Engineer: The target is an LTXXQ motif family protein from Bacteroidota: MKLLPLLLTLFLSINVFAQDPMLQKNNQALDEQAKELTQTYSKELALNGEQIGMFENKVEEFLIRSEKIKKEFQGRKMLEMLYTLQARETAEMDNILTRPQLELYKQIKPRIQPLEELDMDKKK

The starting minibinder is: MSKAEELYDAIIDKADDDDLSDEEKDELAVEILSNMIDKAEELGLEDEDDIEEKILELIEEADIKDEDLLDILKLNVKDYVSAWFKIKNQ

Folding the sequences together gives this model.
Amino acid sequence: MKLLPLLLTLFLSINVFAQDPMLQKNNQALDEQAKELTQTYSKELALNGEQIGMFENKVEEFLIRSEKIKKEFQGRKMLEMLYTLQARETAEMDNILTRPQLELYKQIKPRIQPLEELDMDKKK
Amino acid sequence: MSKAEELYDAIIDKADDDDLSDEEKDELAVEILSNMIDKAEELGLEDEDDIEEKILELIEEADIKDEDLLDILKLNVKDYVSAWFKIKNQ
Repeated sequence: MKLLPLLLTLFLSINVFAQDPMLQKNNQALDEQAKELTQTYSKELALNGEQIGMFENKVEEFLIRSEKIKKEFQGRKMLEMLYTLQARETAEMDNILTRPQLELYKQIKPRIQPLEELDMDKKK
Repeated sequence: MSKAEELYDAIIDKADDDDLSDEEKDELAVEILSNMIDKAEELGLEDEDDIEEKILELIEEADIKDEDLLDILKLNVKDYVSAWFKIKNQ
């Protein structure tokens, strides 16, 4: 009855997200992630309103680039590329953050965005 | 001398270069951390905490003169090692 169509709709939605290789966490998912990260960083760094917008855009750019690396590489090479990408993100944050904010950003980033949160989609 | 040790020594020698740009320091930090993991694994260390501790010892022993590079390494050891272990154990 009504329950069966609802389950089919939910099932199809899940399959589309799980099976889409363009995936993409698409810009919508990464945009939400960037917003959450920016809120966390804003509390620690005391970002002003202009900085929040620029910071969020930069975070989203690097989330997108990170996803491409994780799809194209694996293992040690993937880790080395993700670390290098994070270092470049930090260098670009110098254009957004004041010097004291940047120094604190460097210190808290490994805790807020640890490399170990790589997508381990389970392959055990 | 093992191949990993020869590569490690060459990488550490680059760390004393006076002309490293900020980008070059970041790239070198990656090379250093990856090779220090190699050295720890060659010693038979298997535990994440043991490897992290060994790498911190190796950083001190390397006597790196560039303070920015040294700070980069120390700030990122734990995160890099944790990520490597997660990838290795997939």

Analyst: All structures and effects on binding here are computed, not measured.

Engineer: The first mutant carries Val30→Thr and Asp79→Lys. Binder Val30 rests against target Glu80 and Tyr83, while Asp79 touches target Pro110, Pro114 and Leu115 and hydrogen-bonds to the Leu115 backbone. What happens?

Analyst: Predicted binding is much weaker than for the starting design, which remains our reference. No reliable bound arrangement emerges. Lysine cannot accept a hydrogen bond as aspartate does, a plausible cause, though threonine may contribute.

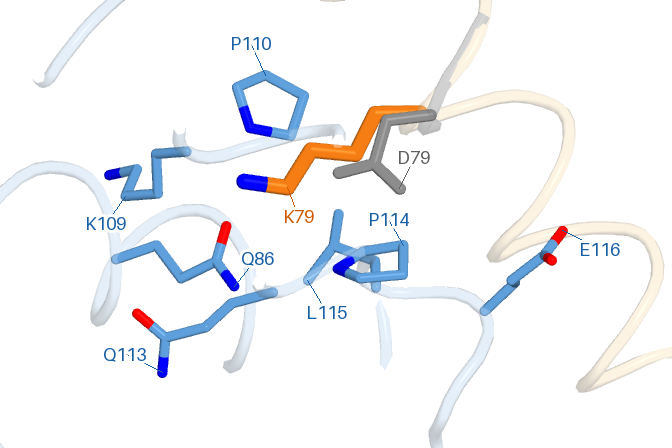
Binder Asp79→Lys is overlaid on the earlier pose, with the old side chain gray, the new one orange, and target residues including Pro110, Pro114 and Leu115 blue. Throughout, dashed lines are the polar contacts of just the one model drawn; the text goes by what most predictions agree on, which may be fewer bonds.

Engineer: What about Asp38→Glu with Ile72→Val? The aspartate forms a salt bridge with target Arg76, and the isoleucine grazes target Tyr83.

Analyst: Computed binding is essentially unchanged, so the reference stays. Glutamate keeps the bridge and lies against Arg76, while valine still grazes Tyr83. Either acid seems able to reach the flexible arginine.

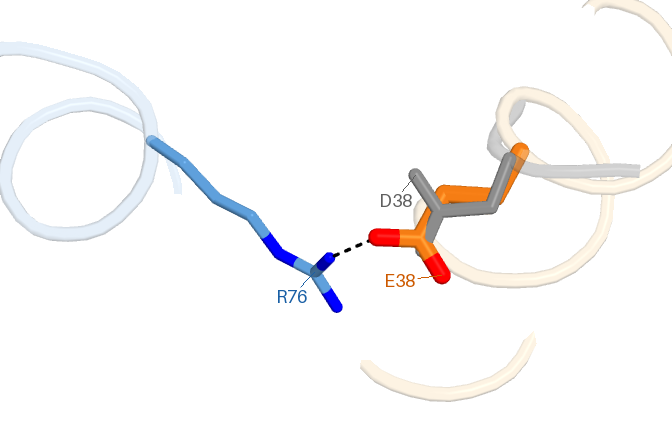
Binder Asp38→Glu is shown beside target Arg76.

Engineer: Next are Asp26→Asn and Ser34→Asn. Binder Asp26 touches target Ala87, and Ser34 hydrogen-bonds to target Glu80.

Analyst: The modelled interface improves, and this becomes the reference. Both old contacts persist, with Asn26 adding a hydrogen bond to target Tyr83 and Asn34 to target Arg76, although binder Leu33 loses Tyr83. Amides both donate and accept hydrogen bonds, which probably suits these mixed polar partners.

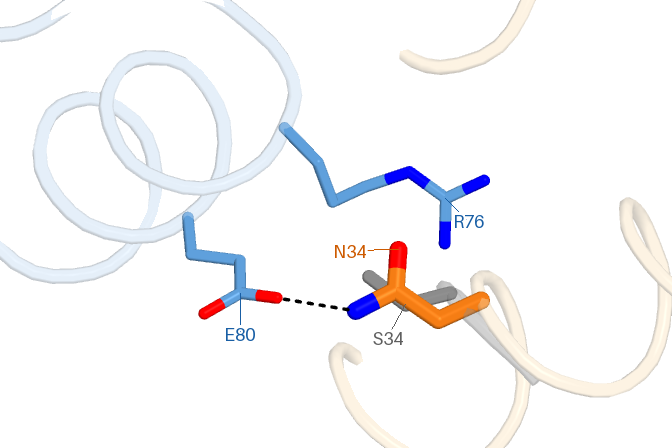
Binder Ser34→Asn is shown with target Arg76 and Glu80.

Engineer: And Ala83→Arg with Lys86→Met? The alanine sits against target Leu115, and the lysine pairs with target Glu116.

Analyst: This is strongly disfavored by the calculation, with no dependable pose. Arginine may be too bulky for the alanine's place, but the mutations aren't separated here.

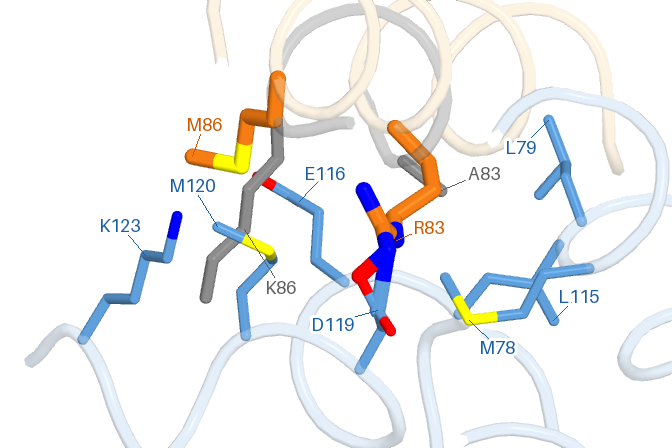
Binder Ala83→Arg and Lys86→Met appear near target Leu115, Glu116 and Met120.

Engineer: How do Asp79→Trp and Tyr80→Leu fare? Binder Asp79 bonds to the target's Leu115 backbone, and Tyr80 lies against target Leu79, Tyr83 and Leu115.

Analyst: Computed binding goes down sharply, and the binder's placement becomes uncertain. Replacing a small acceptor with a large ring while removing the neighboring aromatic surface probably spoils the fit.

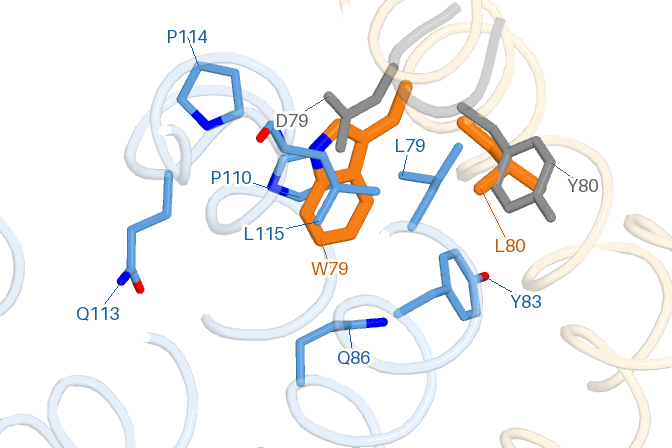
Binder Asp79→Trp and Tyr80→Leu appear with target Leu79, Tyr83, Pro114 and Leu115.

Engineer: Suppose Tyr80→Leu comes with Asn34→Gln instead? The tyrosine covers that same patch, and the asparagine hydrogen-bonds to target Arg76 and Glu80.

Analyst: Predicted binding is again far weaker, without a convincing complex. The shared leucine is a suspect, although glutamine's extra length could also misplace its amide.

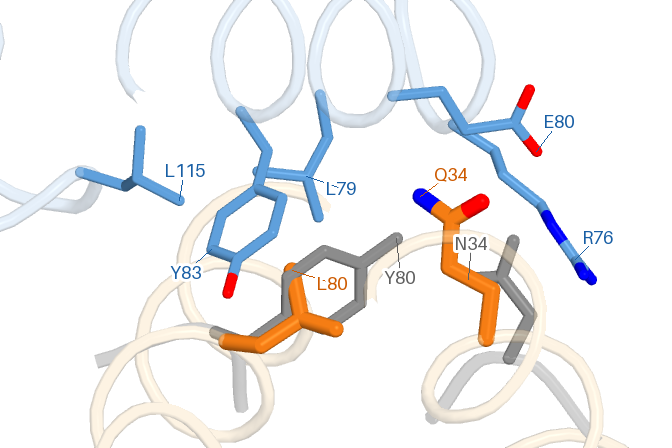
Binder Tyr80→Leu and Asn34→Gln are shown with target Arg76, Leu79, Glu80 and Tyr83.

Engineer: What of Leu75→Ile and Trp84→Tyr? The leucine skims target Lys106 and Pro110, and the tryptophan rests on target Arg76 and Leu79.

Analyst: The modelled interface deteriorates. Ile75 settles against target Gln107 and Pro110, but Tyr84 hardly reaches the tryptophan's partners. Binder Asn34 also loses its bond to Arg76, and Lys86 its salt bridge. The smaller ring probably costs more than isoleucine adds.

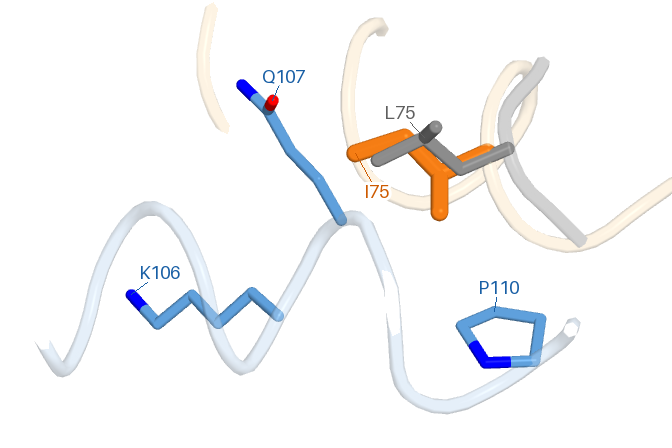
Binder Leu75→Ile is shown beside target Lys106, Gln107 and Pro110.

Engineer: Then Asn34→Ser with Lys65→Glu? Binder Asn34 links target Arg76 and Glu80, while Lys65, in a binder loop, has no lasting contact.

Analyst: That is computed to be unfavorable. Ser34 still bonds to Glu80 and has a backbone-mediated bond with Arg76, but no longer packs against it, and binder Asn26 loses its bond to target Tyr83. Serine may be too short, though the loop's charge reversal could matter too.

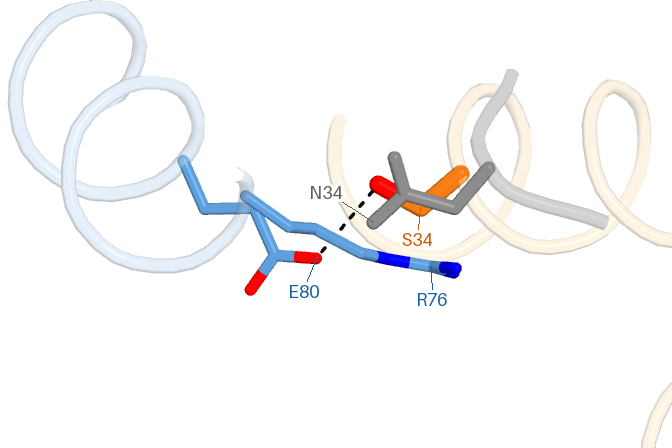
Binder Asn34→Ser appears with target Arg76 and Glu80.

Engineer: How about Asn26→Ile and Leu75→Ala? The asparagine bonds to target Tyr83 and touches Ala87, and the leucine brushes target Lys106 and Pro110.

Analyst: Computed binding drops steeply. Ile26 keeps the Ala87 contact but cannot make the hydrogen bond, Ala75 has no stable partner, and binder Lys86 loses its salt bridge. Losses on both contacting helices may add up.

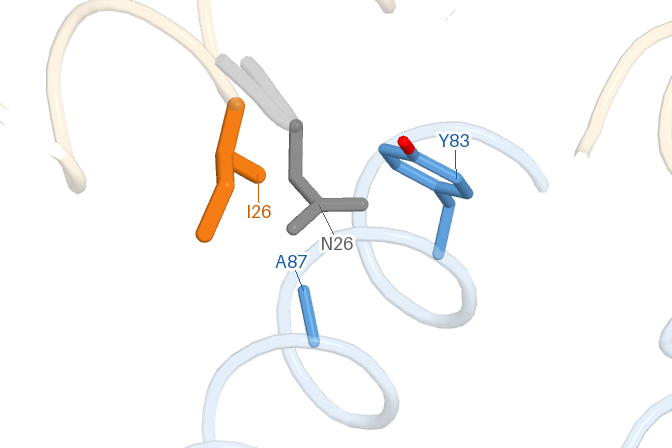
Binder Asn26→Ile is shown with target Tyr83 and Ala87.

Engineer: Next come Asp38→Ile and Asp79→Val. These aspartates engage the target's Arg76 and Leu115 backbone, respectively.

Analyst: The calculation heavily disfavors the pair and gives no trustworthy pose. Neither hydrocarbon side chain can make those polar interactions, which likely explains it.

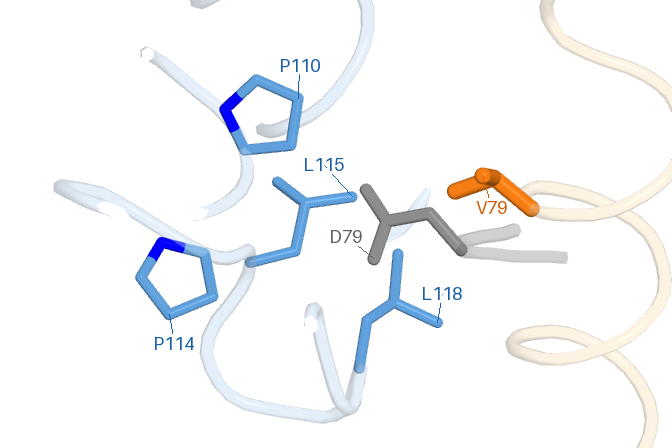
Binder Asp79→Val appears near target Pro110, Pro114 and Leu115.

Engineer: And Leu75→Tyr with Tyr80→Met? The leucine lightly touches target Lys106 and Pro110, and the tyrosine contacts target Leu79, Tyr83 and Leu115.

Analyst: Predicted binding is much weaker, with no well-defined placement. Methionine, like leucine, may be a poor substitute for a flat ring at binder position 80, though crowding at 75 is also possible.

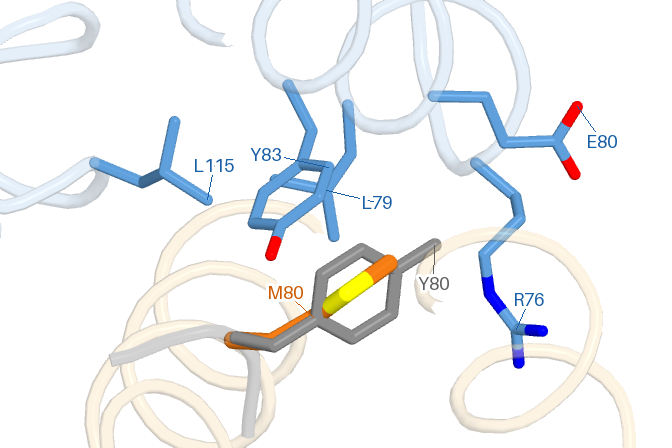
Binder Tyr80→Met is shown with target Leu79, Tyr83 and Leu115.

Engineer: What about Tyr80→Leu with Ile87→Lys? Beyond the tyrosine's patch, the isoleucine nestles against target Gly75, Met78 and Leu79.

Analyst: This is computed to be very unfavorable, and new contacts can't be assigned reliably. Besides removing the ring, it would put a charge against a nonpolar surface, and either could be costly.

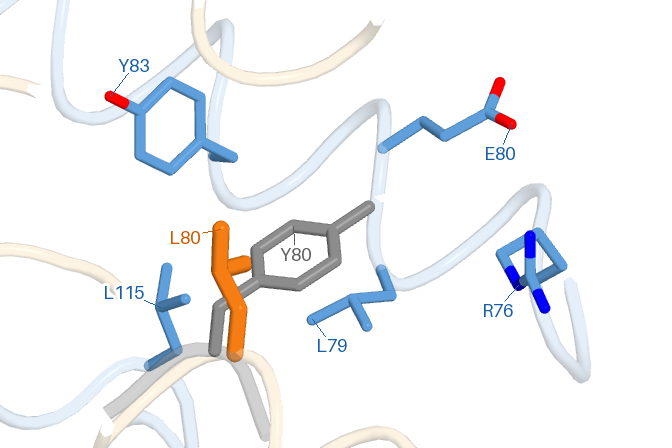
Binder Tyr80→Leu is overlaid on the earlier pose near target Leu79, Tyr83 and Leu115.

Engineer: Take Asp38→Met and Lys86→Met. The original residues form salt bridges with target Arg76 and Glu116, respectively.

Analyst: Computed binding goes down. Met86 lies against target Glu116 and Met120, and binder Gln90 bonds to target Asp119, but Met38 finds no steady partner. Binder Asn34 lets go of Arg76, and Asn26 loses its bond to target Tyr83. An acid at 38 may help position the arginine.

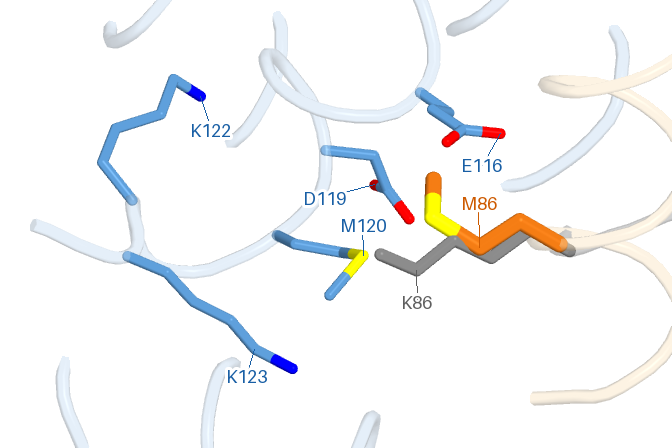
Binder Lys86→Met appears with target Glu116, Asp119 and Met120.

Engineer: How do Asp79→Glu and Tyr80→Gln do? Both old residues touch target Leu115, with the aspartate bonding to its backbone.

Analyst: The modelled interface deteriorates badly, leaving no credible pose. Keeping the charge isn't enough here, perhaps because glutamate is too long, the ring is gone, or both.

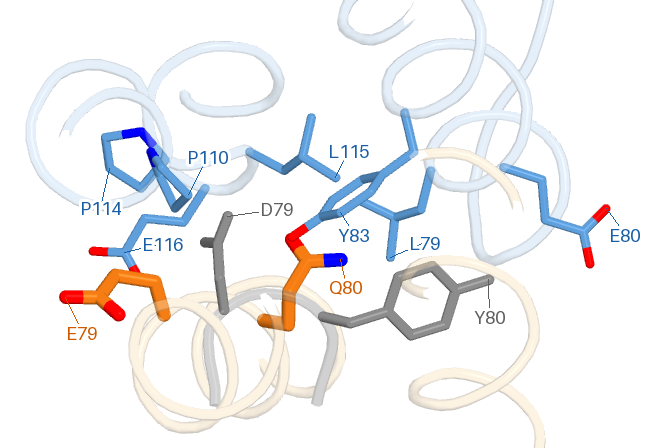
Binder Tyr80→Gln and Asp79→Glu are shown near target Leu79, Tyr83, Pro114 and Leu115.

Engineer: And Asn26→Tyr with Leu28→Lys? The asparagine contacts target Tyr83 and Ala87, while the leucine has no regular target partner.

Analyst: Predicted binding is weaker. Tyr26 spreads over target Ala87, Arg88 and Ala91 and bonds to the Ala87 backbone, but the bond to Tyr83 goes, and binder Ile87 leaves target Met78. The new contacts may not repay those losses, or Lys28 may unsettle the binder.

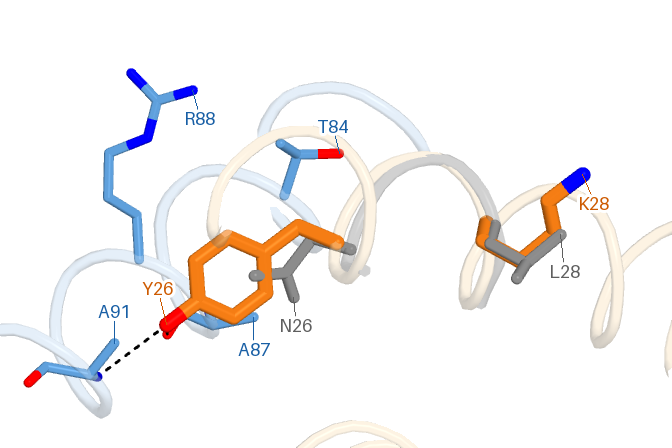
Binder Asn26→Tyr and Leu28→Lys appear with target Ala87, Arg88 and Ala91, with the old binder overlaid on the new pose.

Engineer: What about Asp79→Asn and Lys86→Ser? The aspartate holds the target's Leu115 backbone, and the lysine bridges to target Glu116.

Analyst: Computed binding holds about level, and the reference is kept. Asn79 preserves the backbone bond and touches target Pro110, Pro114 and Leu115, while Ser86 touches Glu116 without a bridge. This suggests that shape and hydrogen bonding matter more than charge at 79, and that the bridge from 86 is dispensable.

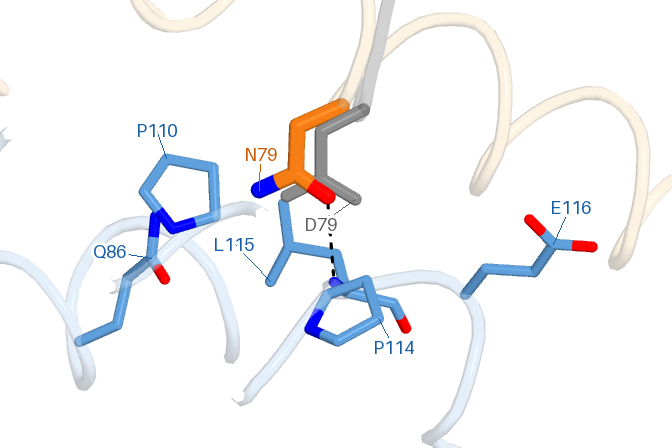
Binder Asp79→Asn is shown beside target Pro110, Pro114 and Leu115.

Engineer: Then Trp84→Glu and Lys86→Arg? The tryptophan covers target Arg76 and Leu79, and the lysine pairs with target Glu116.

Analyst: The pair is disfavored by the calculation. Glu84 gains a salt bridge to Arg76 but gives up Leu79, Arg86 only skims target Glu116 and Leu118, and binder Asn34 loses its bond to Arg76. A charge pair apparently doesn't replace the broad ring's packing.

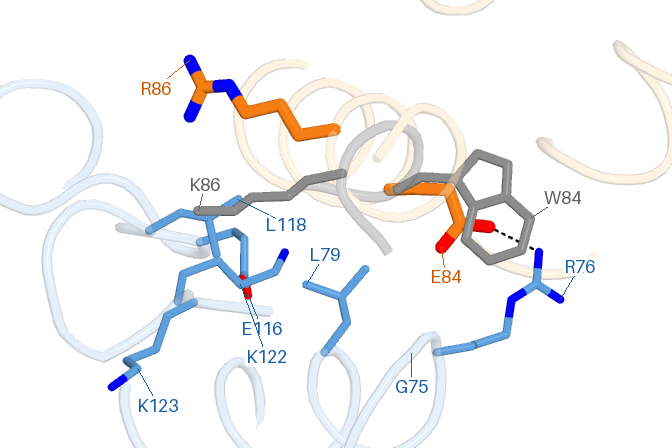
Binder Lys86→Arg and Trp84→Glu appear with target Arg76, Leu79, Glu116 and Leu118.

Engineer: How about Val30→Leu and Leu33→Phe? The valine touches target Glu80 and Tyr83, and binder Leu33 has no steady contact in the reference.

Analyst: Predicted binding is stronger, making this the reference. Leu30 keeps the valine's partners, Phe33 reaches Tyr83, and binder Ala83 meets target Leu79. Added nonpolar packing seems to outweigh binder Asn34 losing target Arg76 and Lys86 losing its bridge, though neither mutation can take sole credit.

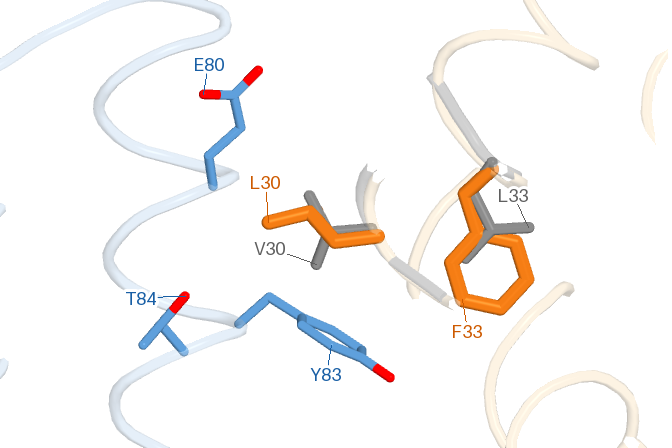
Binder Val30→Leu and Leu33→Phe are shown with target Glu80, Tyr83 and Thr84.

Engineer: And Leu30→Lys with Leu75→Ile? Binder Leu30 lies on target Glu80 and Tyr83, and Leu75 now touches target Gln107.

Analyst: Computed binding goes up, and both mutations are kept. Lys30 retains the packing, and both it and binder Glu27 hydrogen-bond to target Thr84. Ile75 adds target Pro110, and binder Asn34 regains target Arg76, while Ala83 leaves target Leu79. Lysine's nonpolar stem and polar tip probably suit this mixed surface, but isoleucine may contribute as well.

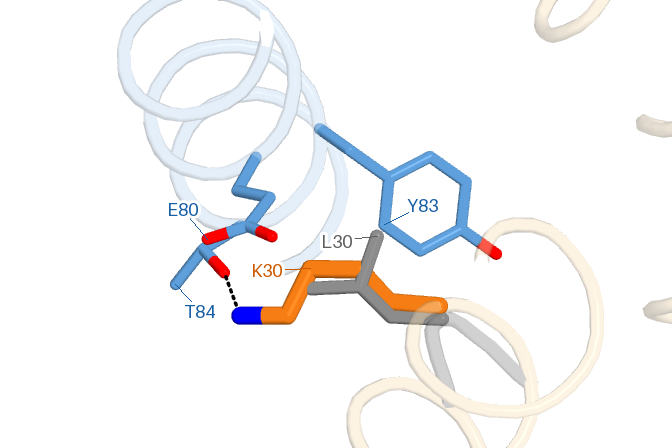
Binder Leu30→Lys appears beside target Glu80, Tyr83 and Thr84.

Engineer: Which design is best overall?

Analyst: The one combining Asp26→Asn, Val30→Lys, Leu33→Phe, Ser34→Asn and Leu75→Ile. Its interface is modelled with confidence, and its predicted binding is far stronger than at the start: MSKAEELYDAIIDKADDDDLSDEEKNELAKEIFNNMIDKAEELGLEDEDDIEEKILELIEEADIKDEDLLDILKINVKDYVSAWFKIKNQ

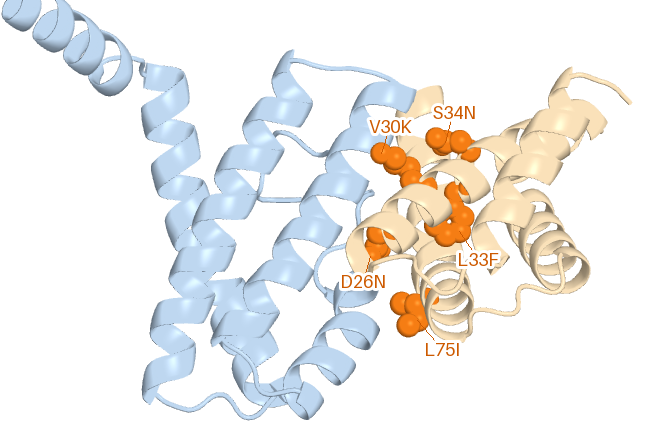
The whole final complex shows the target in pale blue and the binder in pale orange, with side chains that differ from the start as orange spheres.

Engineer: What does this target want from a binder?

Analyst: The predictions favor nonpolar cover over target Leu79 and Tyr83, supplied by binder Phe33, Tyr80, Trp84 and Ile87. Beside it, they favor a short hydrogen-bond acceptor, aspartate or asparagine, at binder position 79 for the target's Leu115 backbone, a small residue at 83, and isoleucine at 75 against target Pro110. On the binder's other contacting helix, they favor Asn26 for target Tyr83, Lys30 reaching target Thr84, and Asn34 with an acid at 38 for target Glu80 and Arg76.

They disfavor mutants that remove the binder's ring at 80, shrink Trp84, put bulky or nonpolar residues at 79, drop the acid at 38, or bring long charged side chains to 83 or 87. Because the mutations come in pairs, these preferences for individual positions remain inferences.